A phenylalanine on a helix, with acidic and basic side chains nearby, is the most distinctive residue of this site on a DUF3791 domain-containing protein from Bacillota. The binder is a nanobody. All structures and outcomes described here are computed, and none comes from an experiment.

Target sequence: MKEEILNQEVFSFIIYMIHACANRWKKTAAQVYFALKQSGCLNHYLIPNYDILHTQSTDFVVKDIEEYLVKKEVIV

Starting nanobody: QVQLQESGGGLVQPGGSLRLSCAASGFTVSDYFMSWVRQAPGEGREWVSGILRSSGSTDYADSVKGRFTIARDNVKNTLYLLMDSLKSDDTAVYYCAKTGGDINSRGGPLKVSWGQGTQVTVSS

Backbone model:
Amino acid sequence: MKEEILNQEVFSFIIYMIHACANRWKKTAAQVYFALKQSGCLNHYLIPNYDILHTQSTDFVVKDIEEYLVKKEVIV
Amino acid sequence: QVQLQESGGGLVQPGGSLRLSCAASGFTVSDYFMSWVRQAPGEGREWVSGILRSSGSTDYADSVKGRFTIARDNVKNTLYLLMDSLKSDDTAVYYCAKTGGDINSRGGPLKVSWGQGTQVTVSS
């Protein structure tokens, strides 16, 4: 039960951030998802660091994701 | 091996100031999103401040804006939290936190790494 709740919270955070990036970058959610997956940002950064990242402001996390993608040389 | 060692906590009067330090080893602080997080007795962890890896852009919780300053020293590989105008509500154990995921290599932990914490007590 606690693990299911945490998985739901992580999932909700990921969906929220995908849409937040999509709105700010004027891209579709699918385009953002693909970029986050391709770069490793989704599986190697956002998900494992949920405990810290979900407490931040939306704009701050979007900027952090942008910096991650630049370092990974992924264009969205 | 990632290690984080906080220091600089102590007992201070309301309105006082402290500087917390987080000495880091096993990684370069400017390569990661670094944060200060605090935990008051009987409460959950509260994010205090963060500093972004490349830009060095900073952000703060509303409760500390204008009073606290996060900084880093790349020569000493150390993160700081400068705390001014301290209030009793700032009493907590303060932790330095490193996000996981090494963007430059495949080594290192994927999850957040935490220090042992340093106690800050503001007597009222």
């Amino acid at each position: 039960m606690k693990e299911e709740i945490l998985n739901q919270e992580v999932f909700s955070f990921i969906i929220y951030m995908i849409h937040a990036c999509a709105n700010r970058w004027k891209k579709t959610a699918a385009q953002v998802y693909f970029a986050l997956k391709q770069s490793g940002c989704l599986n190697h950064y956002l998900i494992p660091n949920y405990d810290i990242l979900h407490t931040q402001s939306t704009d701050f996390v979007v900027k952090d994701i942008e910096e991650y993608l630049v370092k990974k040389e992924v264009i969205v | 091996q990632v290690q984080l060692q906080e220091s600089g906590g102590g007992l201070v009067q309301p309105g006082g100031s402290l500087r917390l330090s987080c000495a880091a080893s096993g990684f370069t602080v400017s390569d990661y999103f670094m944060s200060w997080v605090r935990q008051a007795p009987g409460e959950g962890r509260e994010w205090v401040s963060g500093i972004l890896r490349s830009s060095g852009s900073t952000d703060y919780a509303d409760s500390v804006k204008g009073r606290f300053t996060i900084a880093r020293d790349n020569v000493k590989n150390t993160l700081y939290l400068l705390m001014d105008s301290l209030k009793s509500d700032d009493t907590a154990v303060y932790y330095c936190a490193k996000t996981g995921g090494d963007i430059n290599s495949r080594g290192g932990p994927l999850k957040v790494s935490w220090g042992q914490g340093t106690q800050v007590t503001v007597s009222s």

Residues are numbered sequentially along each chain, without an antibody numbering scheme. Each variant changes the template, meaning the best nanobody so far.

## Tyr33 and Phe52

What happens on changing Phe33 to Tyr in CDR1 and Leu52 to Phe in CDR2? The starting template cannot be placed reliably on the target, so its contacts are unknown.

The variant is predicted to bind worse. Its placement is also uncertain, leaving no contacts to explain the result.

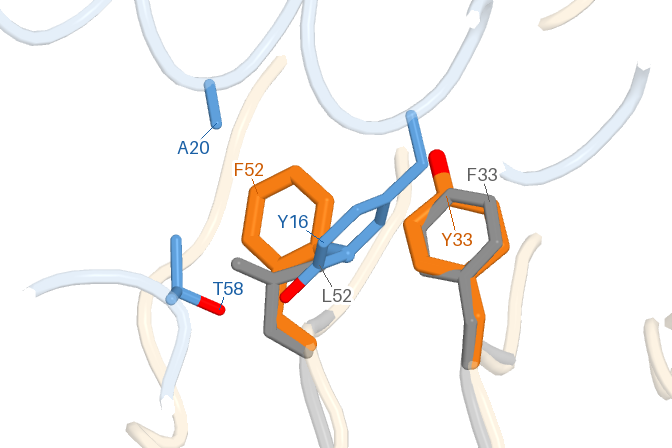
Phe33 to Tyr and Leu52 to Phe, with the old binder laid onto the new pose: old side chains are gray, new ones orange, and target Tyr16, Ala20 and Thr58 blue. Throughout, dashed lines are the polar contacts of just the one model drawn; a bond that most other predictions lack is treated as absent in the text.

## His33 and Trp52

How do other rings fare at the same positions, with Phe33 to His and Leu52 to Trp?

This pair is predicted to be deleterious. Histidine adds polarity and tryptophan adds bulk, but without a dependable structure neither can be singled out.

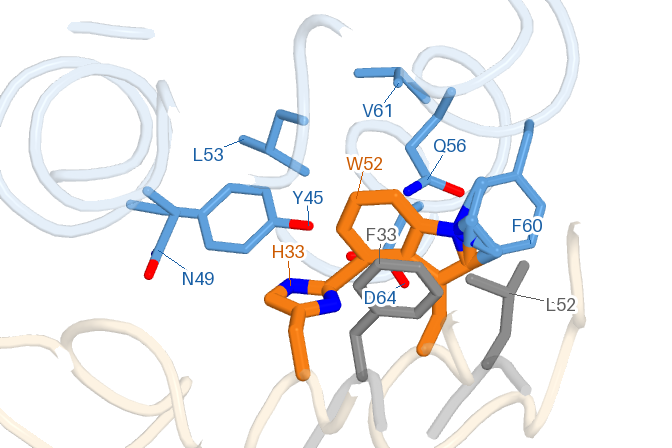
Phe33 to His and Leu52 to Trp, with target residues including Tyr45, Phe60 and Asp64.

## Met110

What does Leu110 to Met do in CDR3, where it replaces a branched side chain with a more flexible one?

By the model, the variant is less likely to bind. No clear binding arrangement emerges to suggest why.

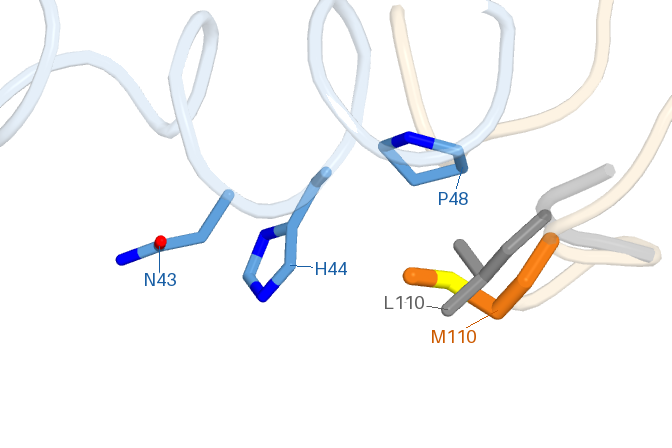
Leu110 to Met, with target Asn43, His44 and Pro48.

## Lys55

How does a positive charge in CDR2, from Ser55 to Lys, affect the design?

The change is predicted to destabilize the complex. The site has acidic residues, but the nanobody's position is too uncertain to say whether lysine reaches them.

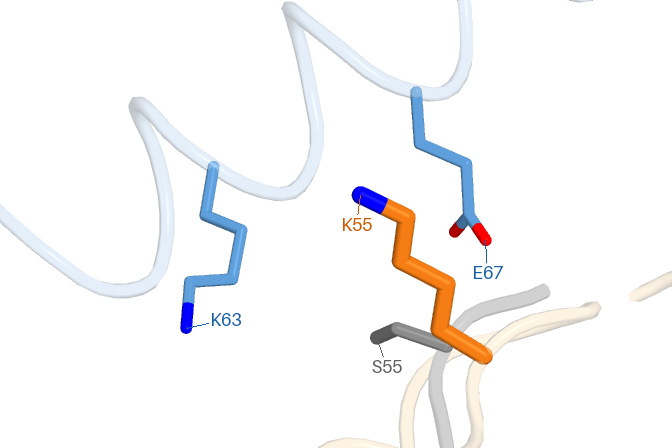
Ser55 to Lys, with target Lys63 and Glu67.

## Pro50 and Ser102

What follows from Gly50 to Pro in CDR2 together with Asp102 to Ser in CDR3?

Predicted binding is worse, and the starting design remains the template. Proline restricts the backbone and serine removes a charge, though there is no trustworthy structure to connect either to the loss.

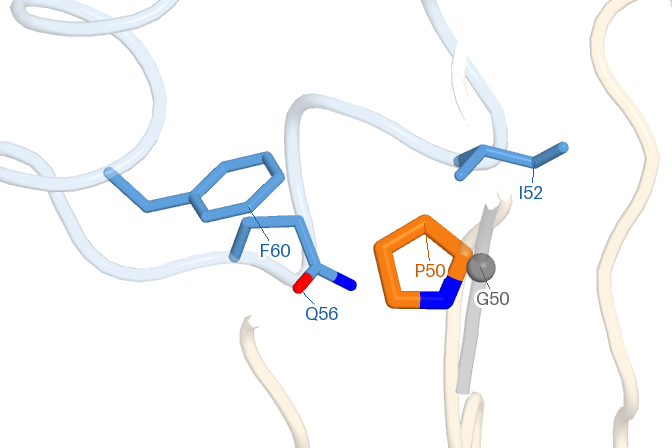
Gly50 to Pro, with the old binder laid onto the new pose beside target Ile52, Gln56 and Phe60.

## Val33 and Met110

What if Phe33 to Val, which shrinks a CDR1 side chain, accompanies Leu110 to Met?

This variant is predicted to bind better and becomes the template. It has a credible pose, in which Val33 rests against target Phe60 and Met110 against target His44. Since Met110 alone is unfavorable, valine appears to make the difference, at least in its company. A compact nonpolar side chain may leave room for the target's Phe60 ring that phenylalanine, tyrosine and histidine do not.

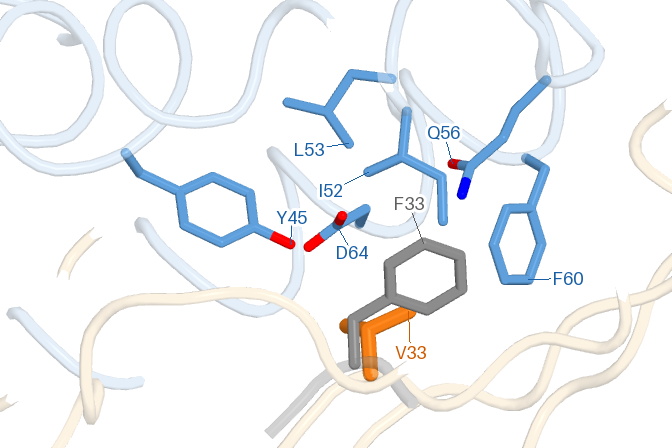
Phe33 to Val, with target residues including Tyr45, Gln56 and Phe60.

## Phe52 and Asn54

What is the effect of Leu52 to Phe with Ser54 to Asn? In the template's CDR2, Leu52 lies against target Phe60, Lys63, Asp64 and Glu67, while Ser54 makes a backbone hydrogen bond to that glutamate.

The pair is predicted to be strongly deleterious, and the pose becomes unreliable. A ring may crowd the space that leucine fills, although Asn54 could also contribute.

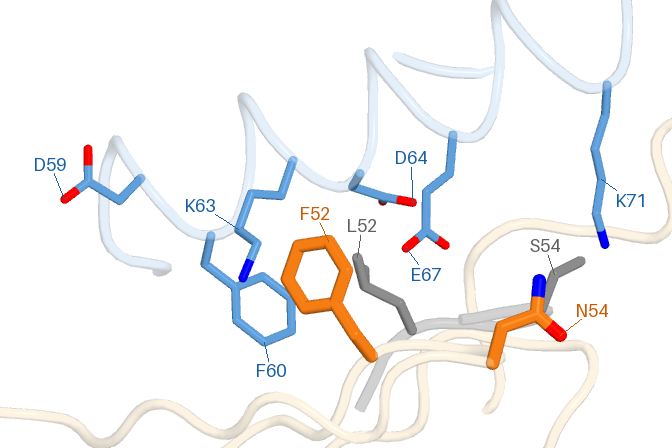
Leu52 to Phe and Ser54 to Asn, with target Phe60, Lys63, Asp64 and Glu67.

## Thr52 and Ser99

How does Leu52 to Thr fare alongside Thr99 to Ser? Leu52 contacts the target helix bearing Phe60, whereas Thr99 in CDR3 only grazes target Tyr45, Asn49 and Ile52.

The model makes this variant less likely to bind, and its contacts cannot be assigned. Being shorter and more polar, Thr52 probably covers the helix less well, but its effect is not separated from that of Ser99.

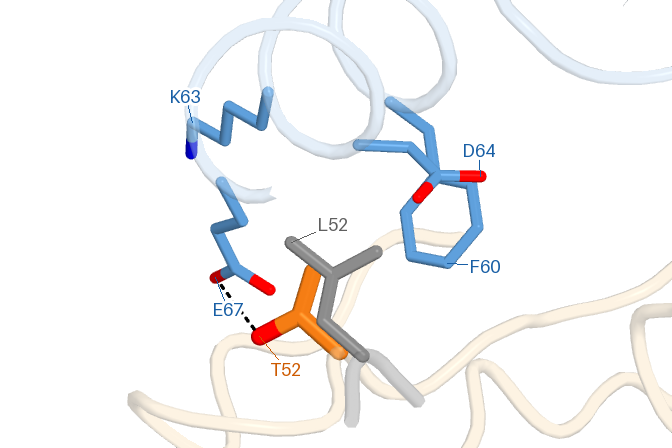
Leu52 to Thr, with target Phe60, Lys63, Asp64 and Glu67.

## Asn53 and Ser100

What comes of Arg53 to Asn and Gly100 to Ser? Arg53 in CDR2 forms salt bridges with target Asp64 and Glu67, a hydrogen bond to Tyr45 and a backbone hydrogen bond to Glu67. Gly100 in CDR3 makes a backbone hydrogen bond to target Asn49.

Together they are predicted to destabilize the complex greatly, leaving no settled pose. Neutral asparagine cannot form the salt bridges, a plausible cause, and serine may also disturb the loop.

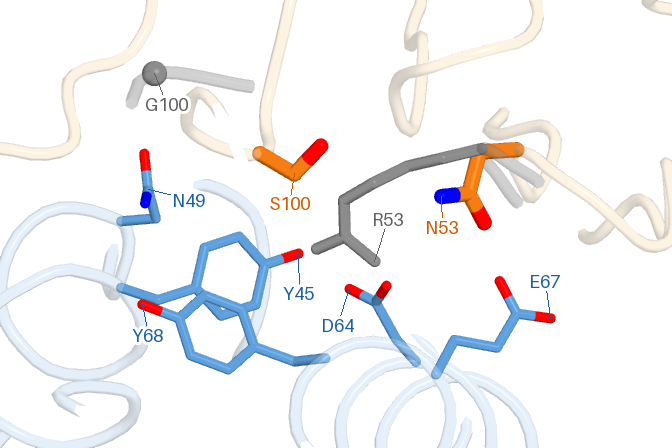
Arg53 to Asn and Gly100 to Ser, with target Tyr45, Asn49, Asp64 and Glu67.

## Ala52

What does Leu52 to Ala do alone, shortening the side chain that meets target Phe60, Lys63, Asp64 and Glu67?

The variant is predicted to bind far worse and cannot be positioned with confidence. Here the loss belongs to one change. Leucine likely covers the aromatic ring and the carbon portions of the charged side chains, a surface too broad for a methyl group.

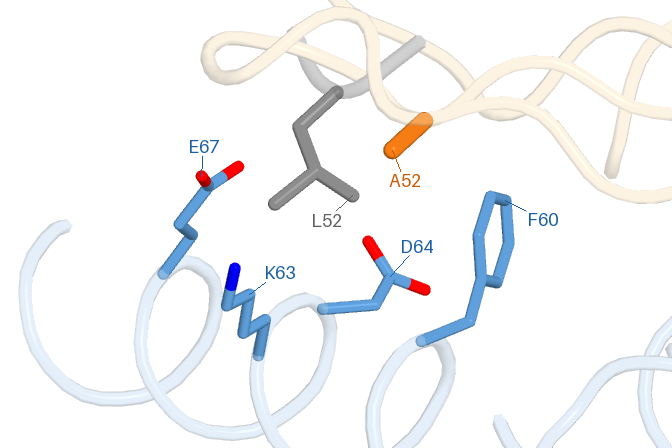
Leu52 to Ala, with target Phe60, Lys63, Asp64 and Glu67.

## Ile52 and His53

How do Leu52 to Ile and Arg53 to His behave, where the template has nonpolar contact and salt bridges with target Asp64 and Glu67?

Binding is far less likely, by the model, and the new contacts are uncertain. Isoleucine branches closer to the backbone than leucine, while histidine is shorter than arginine and mostly uncharged. Shape, charge or both may be responsible.

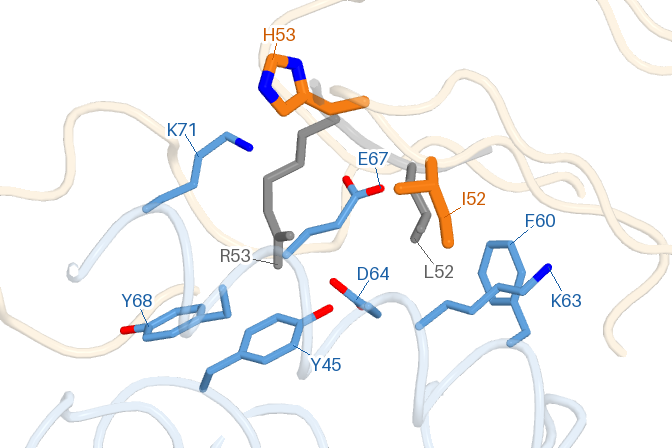
Leu52 to Ile and Arg53 to His, with target Tyr45, Phe60, Asp64 and Glu67.

## Lys53 and Ser100

What about Arg53 to Lys, facing the target's acidic pair, with Gly100 to Ser beside target Asn49?

The combination is predicted to be strongly deleterious, with no reliable structure. Lysine keeps the positive charge, so either arginine's broad, hydrogen-bonding tip matters or Ser100 is costly in itself. The Asn53 variant also carries Ser100 and cannot settle the question.

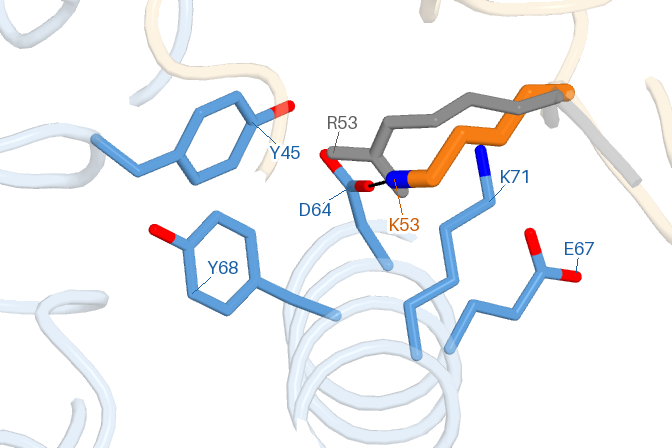
Arg53 to Lys, with target Tyr45, Asp64 and Glu67.

## Gly52

What results from Leu52 to Gly, at the position lying against target Phe60 and its helical neighbors?

Predicted binding is much worse, and the nanobody's placement is again in doubt. As with alanine, lost nonpolar contact is the likely reason, perhaps compounded by a looser CDR2 backbone.

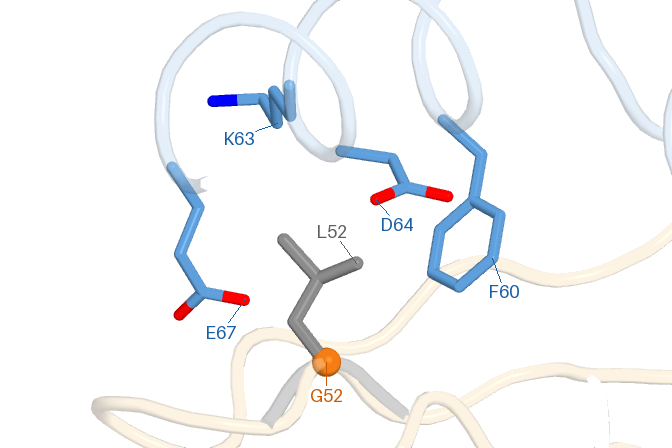
Leu52 to Gly, with the variant laid onto the template's pose beside target Phe60, Lys63, Asp64 and Glu67.

## Tyr59 and Leu100

How does the design respond to Asp59 to Tyr and Gly100 to Leu? The nanobody's Asp59, in CDR2, hydrogen bonds to target Ser57 and leans on Phe60, while its Gly100 bonds to target Asn49.

These changes are predicted to destabilize the complex, so the template stands. No dependable contacts are available. Both replacements are larger and might displace a hydrogen bond, but their effects cannot be separated.

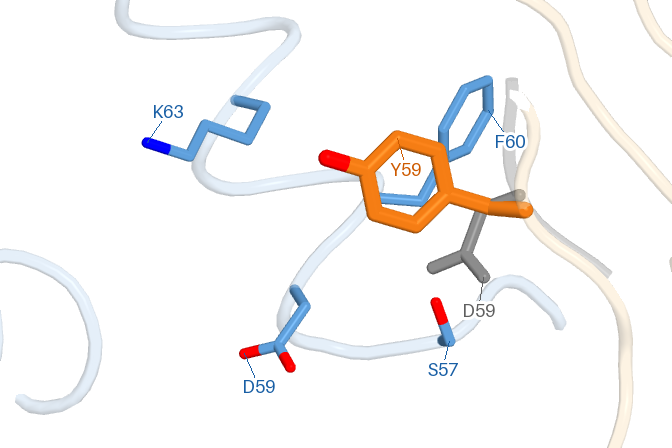
Asp59 to Tyr in the nanobody, with target Ser57, Phe60 and Lys63.

## Ser104 and Gly111

What do Asn104 to Ser and Lys111 to Gly do in CDR3, where neither original residue keeps a consistent contact with the target?

The pair is predicted to be beneficial, and both changes enter the template. Ser104 has no lasting contact, and Gly111 just brushes target Pro48 and Asn49. Elsewhere, the nanobody's Ile103 settles against target Lys72, while its Arg53 loses the salt bridge and backbone hydrogen bond to Glu67. Glycine may let the loop adjust, but these mixed contacts do not clearly explain the gain or assign it to either change.

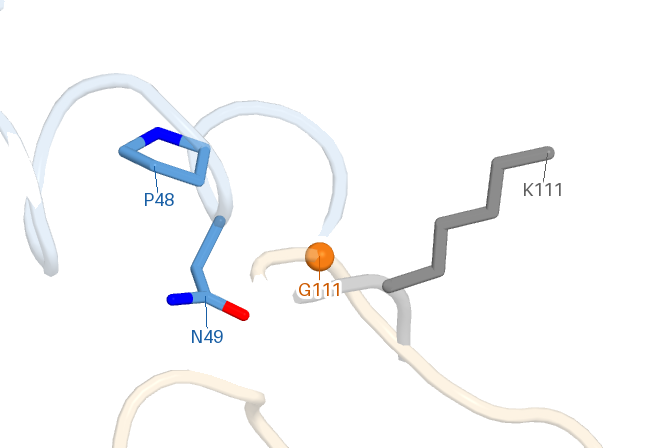
Lys111 to Gly, with target Pro48 and Asn49.

## Thr112

What is the effect of Val112 to Thr, which exchanges a methyl for a hydroxyl where CDR3 rests on target Asn49 and Ile52?

The change is predicted to stabilize the complex and is carried forward. Thr112 keeps the contact with Ile52, hydrogen bonds to target Asn49 and Asp51, and adds a backbone hydrogen bond to Asn49. Framework Trp114 gains a hydrogen bond to Asp51 and contact with Ile52, and Arg53 regains its salt bridge to target Glu67. In exchange, the nanobody's Val37 leaves Ile52 and its Ile103 loses a backbone hydrogen bond to target Lys72. Threonine probably suits this partly polar patch because it retains valine's shape while supplying a bonding partner.

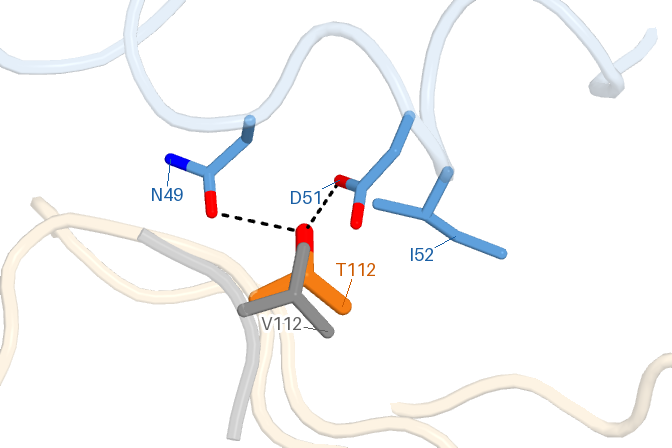
Val112 to Thr, with target Asn49, Asp51 and Ile52.

## His53 and Trp112

What happens with Arg53 to His and Thr112 to Trp? Arg53 now bridges target Asp64 and Glu67 and hydrogen bonds to the Asp64 backbone, while Thr112 engages target Asn49, Asp51 and Ile52.

By the model, this variant is far less likely to bind, and its pose is unresolved. Histidine probably forfeits the salt bridges, and tryptophan may be too large for threonine's place. Either could account for the loss.

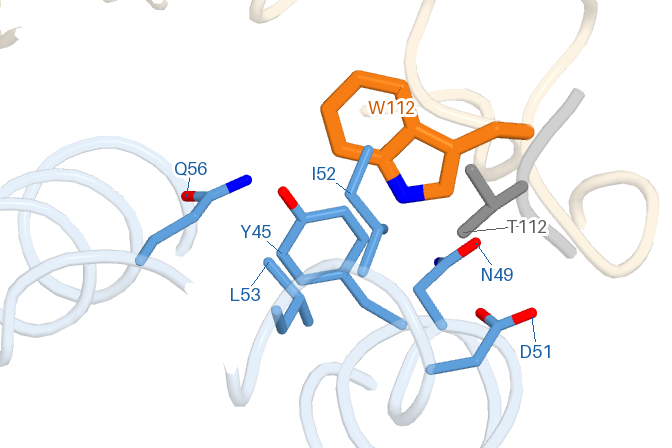
Thr112 to Trp, with target residues including Asn49, Asp51 and Ile52.

## Asp57 and Pro100

How do Ser57 to Asp and Gly100 to Pro fare? The nanobody's Ser57, in CDR2, lightly contacts target Phe60, and Gly100 holds its backbone hydrogen bond to target Asn49.

The variant is predicted to bind far worse. Asp57 only skims target Phe60 and Lys63, while Pro100 sits against Asn49 without the hydrogen bond. The nanobody's Met110 loses contact with target His44 and Pro48 and its backbone bond to Asn49, although Arg53 gains a backbone bond to target Glu67. This pattern suggests that rigid proline distorts CDR3, though a cost from Asp57 cannot be excluded.

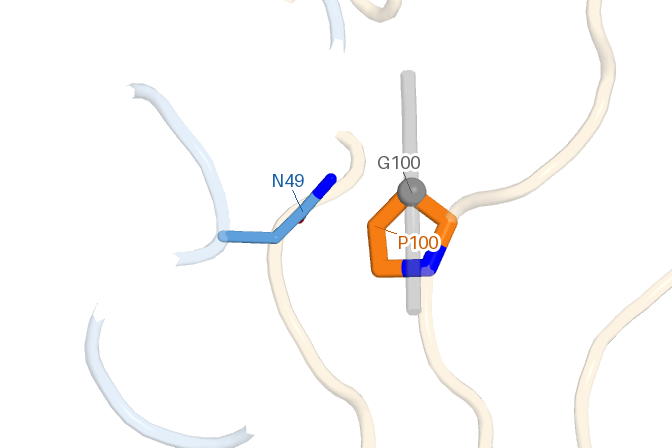
Gly100 to Pro, with target Asn49.

## What the target favors

The best design is the Thr112 variant, which also carries Val33, Ser104, Met110 and Gly111. It is predicted to bind far better than the starting nanobody, with moderate confidence in the modelled interface.

Final sequence: QVQLQESGGGLVQPGGSLRLSCAASGFTVSDYVMSWVRQAPGEGREWVSGILRSSGSTDYADSVKGRFTIARDNVKNTLYLLMDSLKSDDTAVYYCAKTGGDISSRGGPMGTSWGQGTQVTVSS

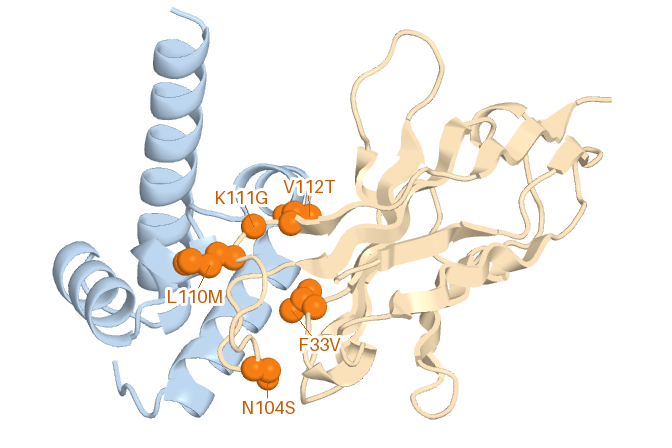
The whole final complex, with the target pale blue, the nanobody pale orange and side chains that differ from the start as orange spheres.

Around target Phe60, the predictions favor a compact valine at nanobody position 33 and leucine at 52, supported by Trp47 and Asp59, with Ser35 hydrogen bonding to target Gln56. For the acidic Asp64 and Glu67, they favor arginine at 53, with the nanobody's Ser54 and Ser55 adding hydrogen bonds to the glutamate.

Around target Asn49 and Asp51, the preferred arrangement uses backbone hydrogen bonds from Gly100, Met110 and Thr112, a small hydroxyl side chain at 112, and the ring of Trp114. The nanobody's Met110 also covers target His44 and Pro48, and its Ile103 lies along Lys71 and Lys72.

The clearest thing to avoid is shrinking Leu52 to alanine or glycine. The predictions also disfavor rings at 33, the other replacements tried at 52 and 53, a side chain at 100 and bulk at 112, although most of that evidence comes from paired changes.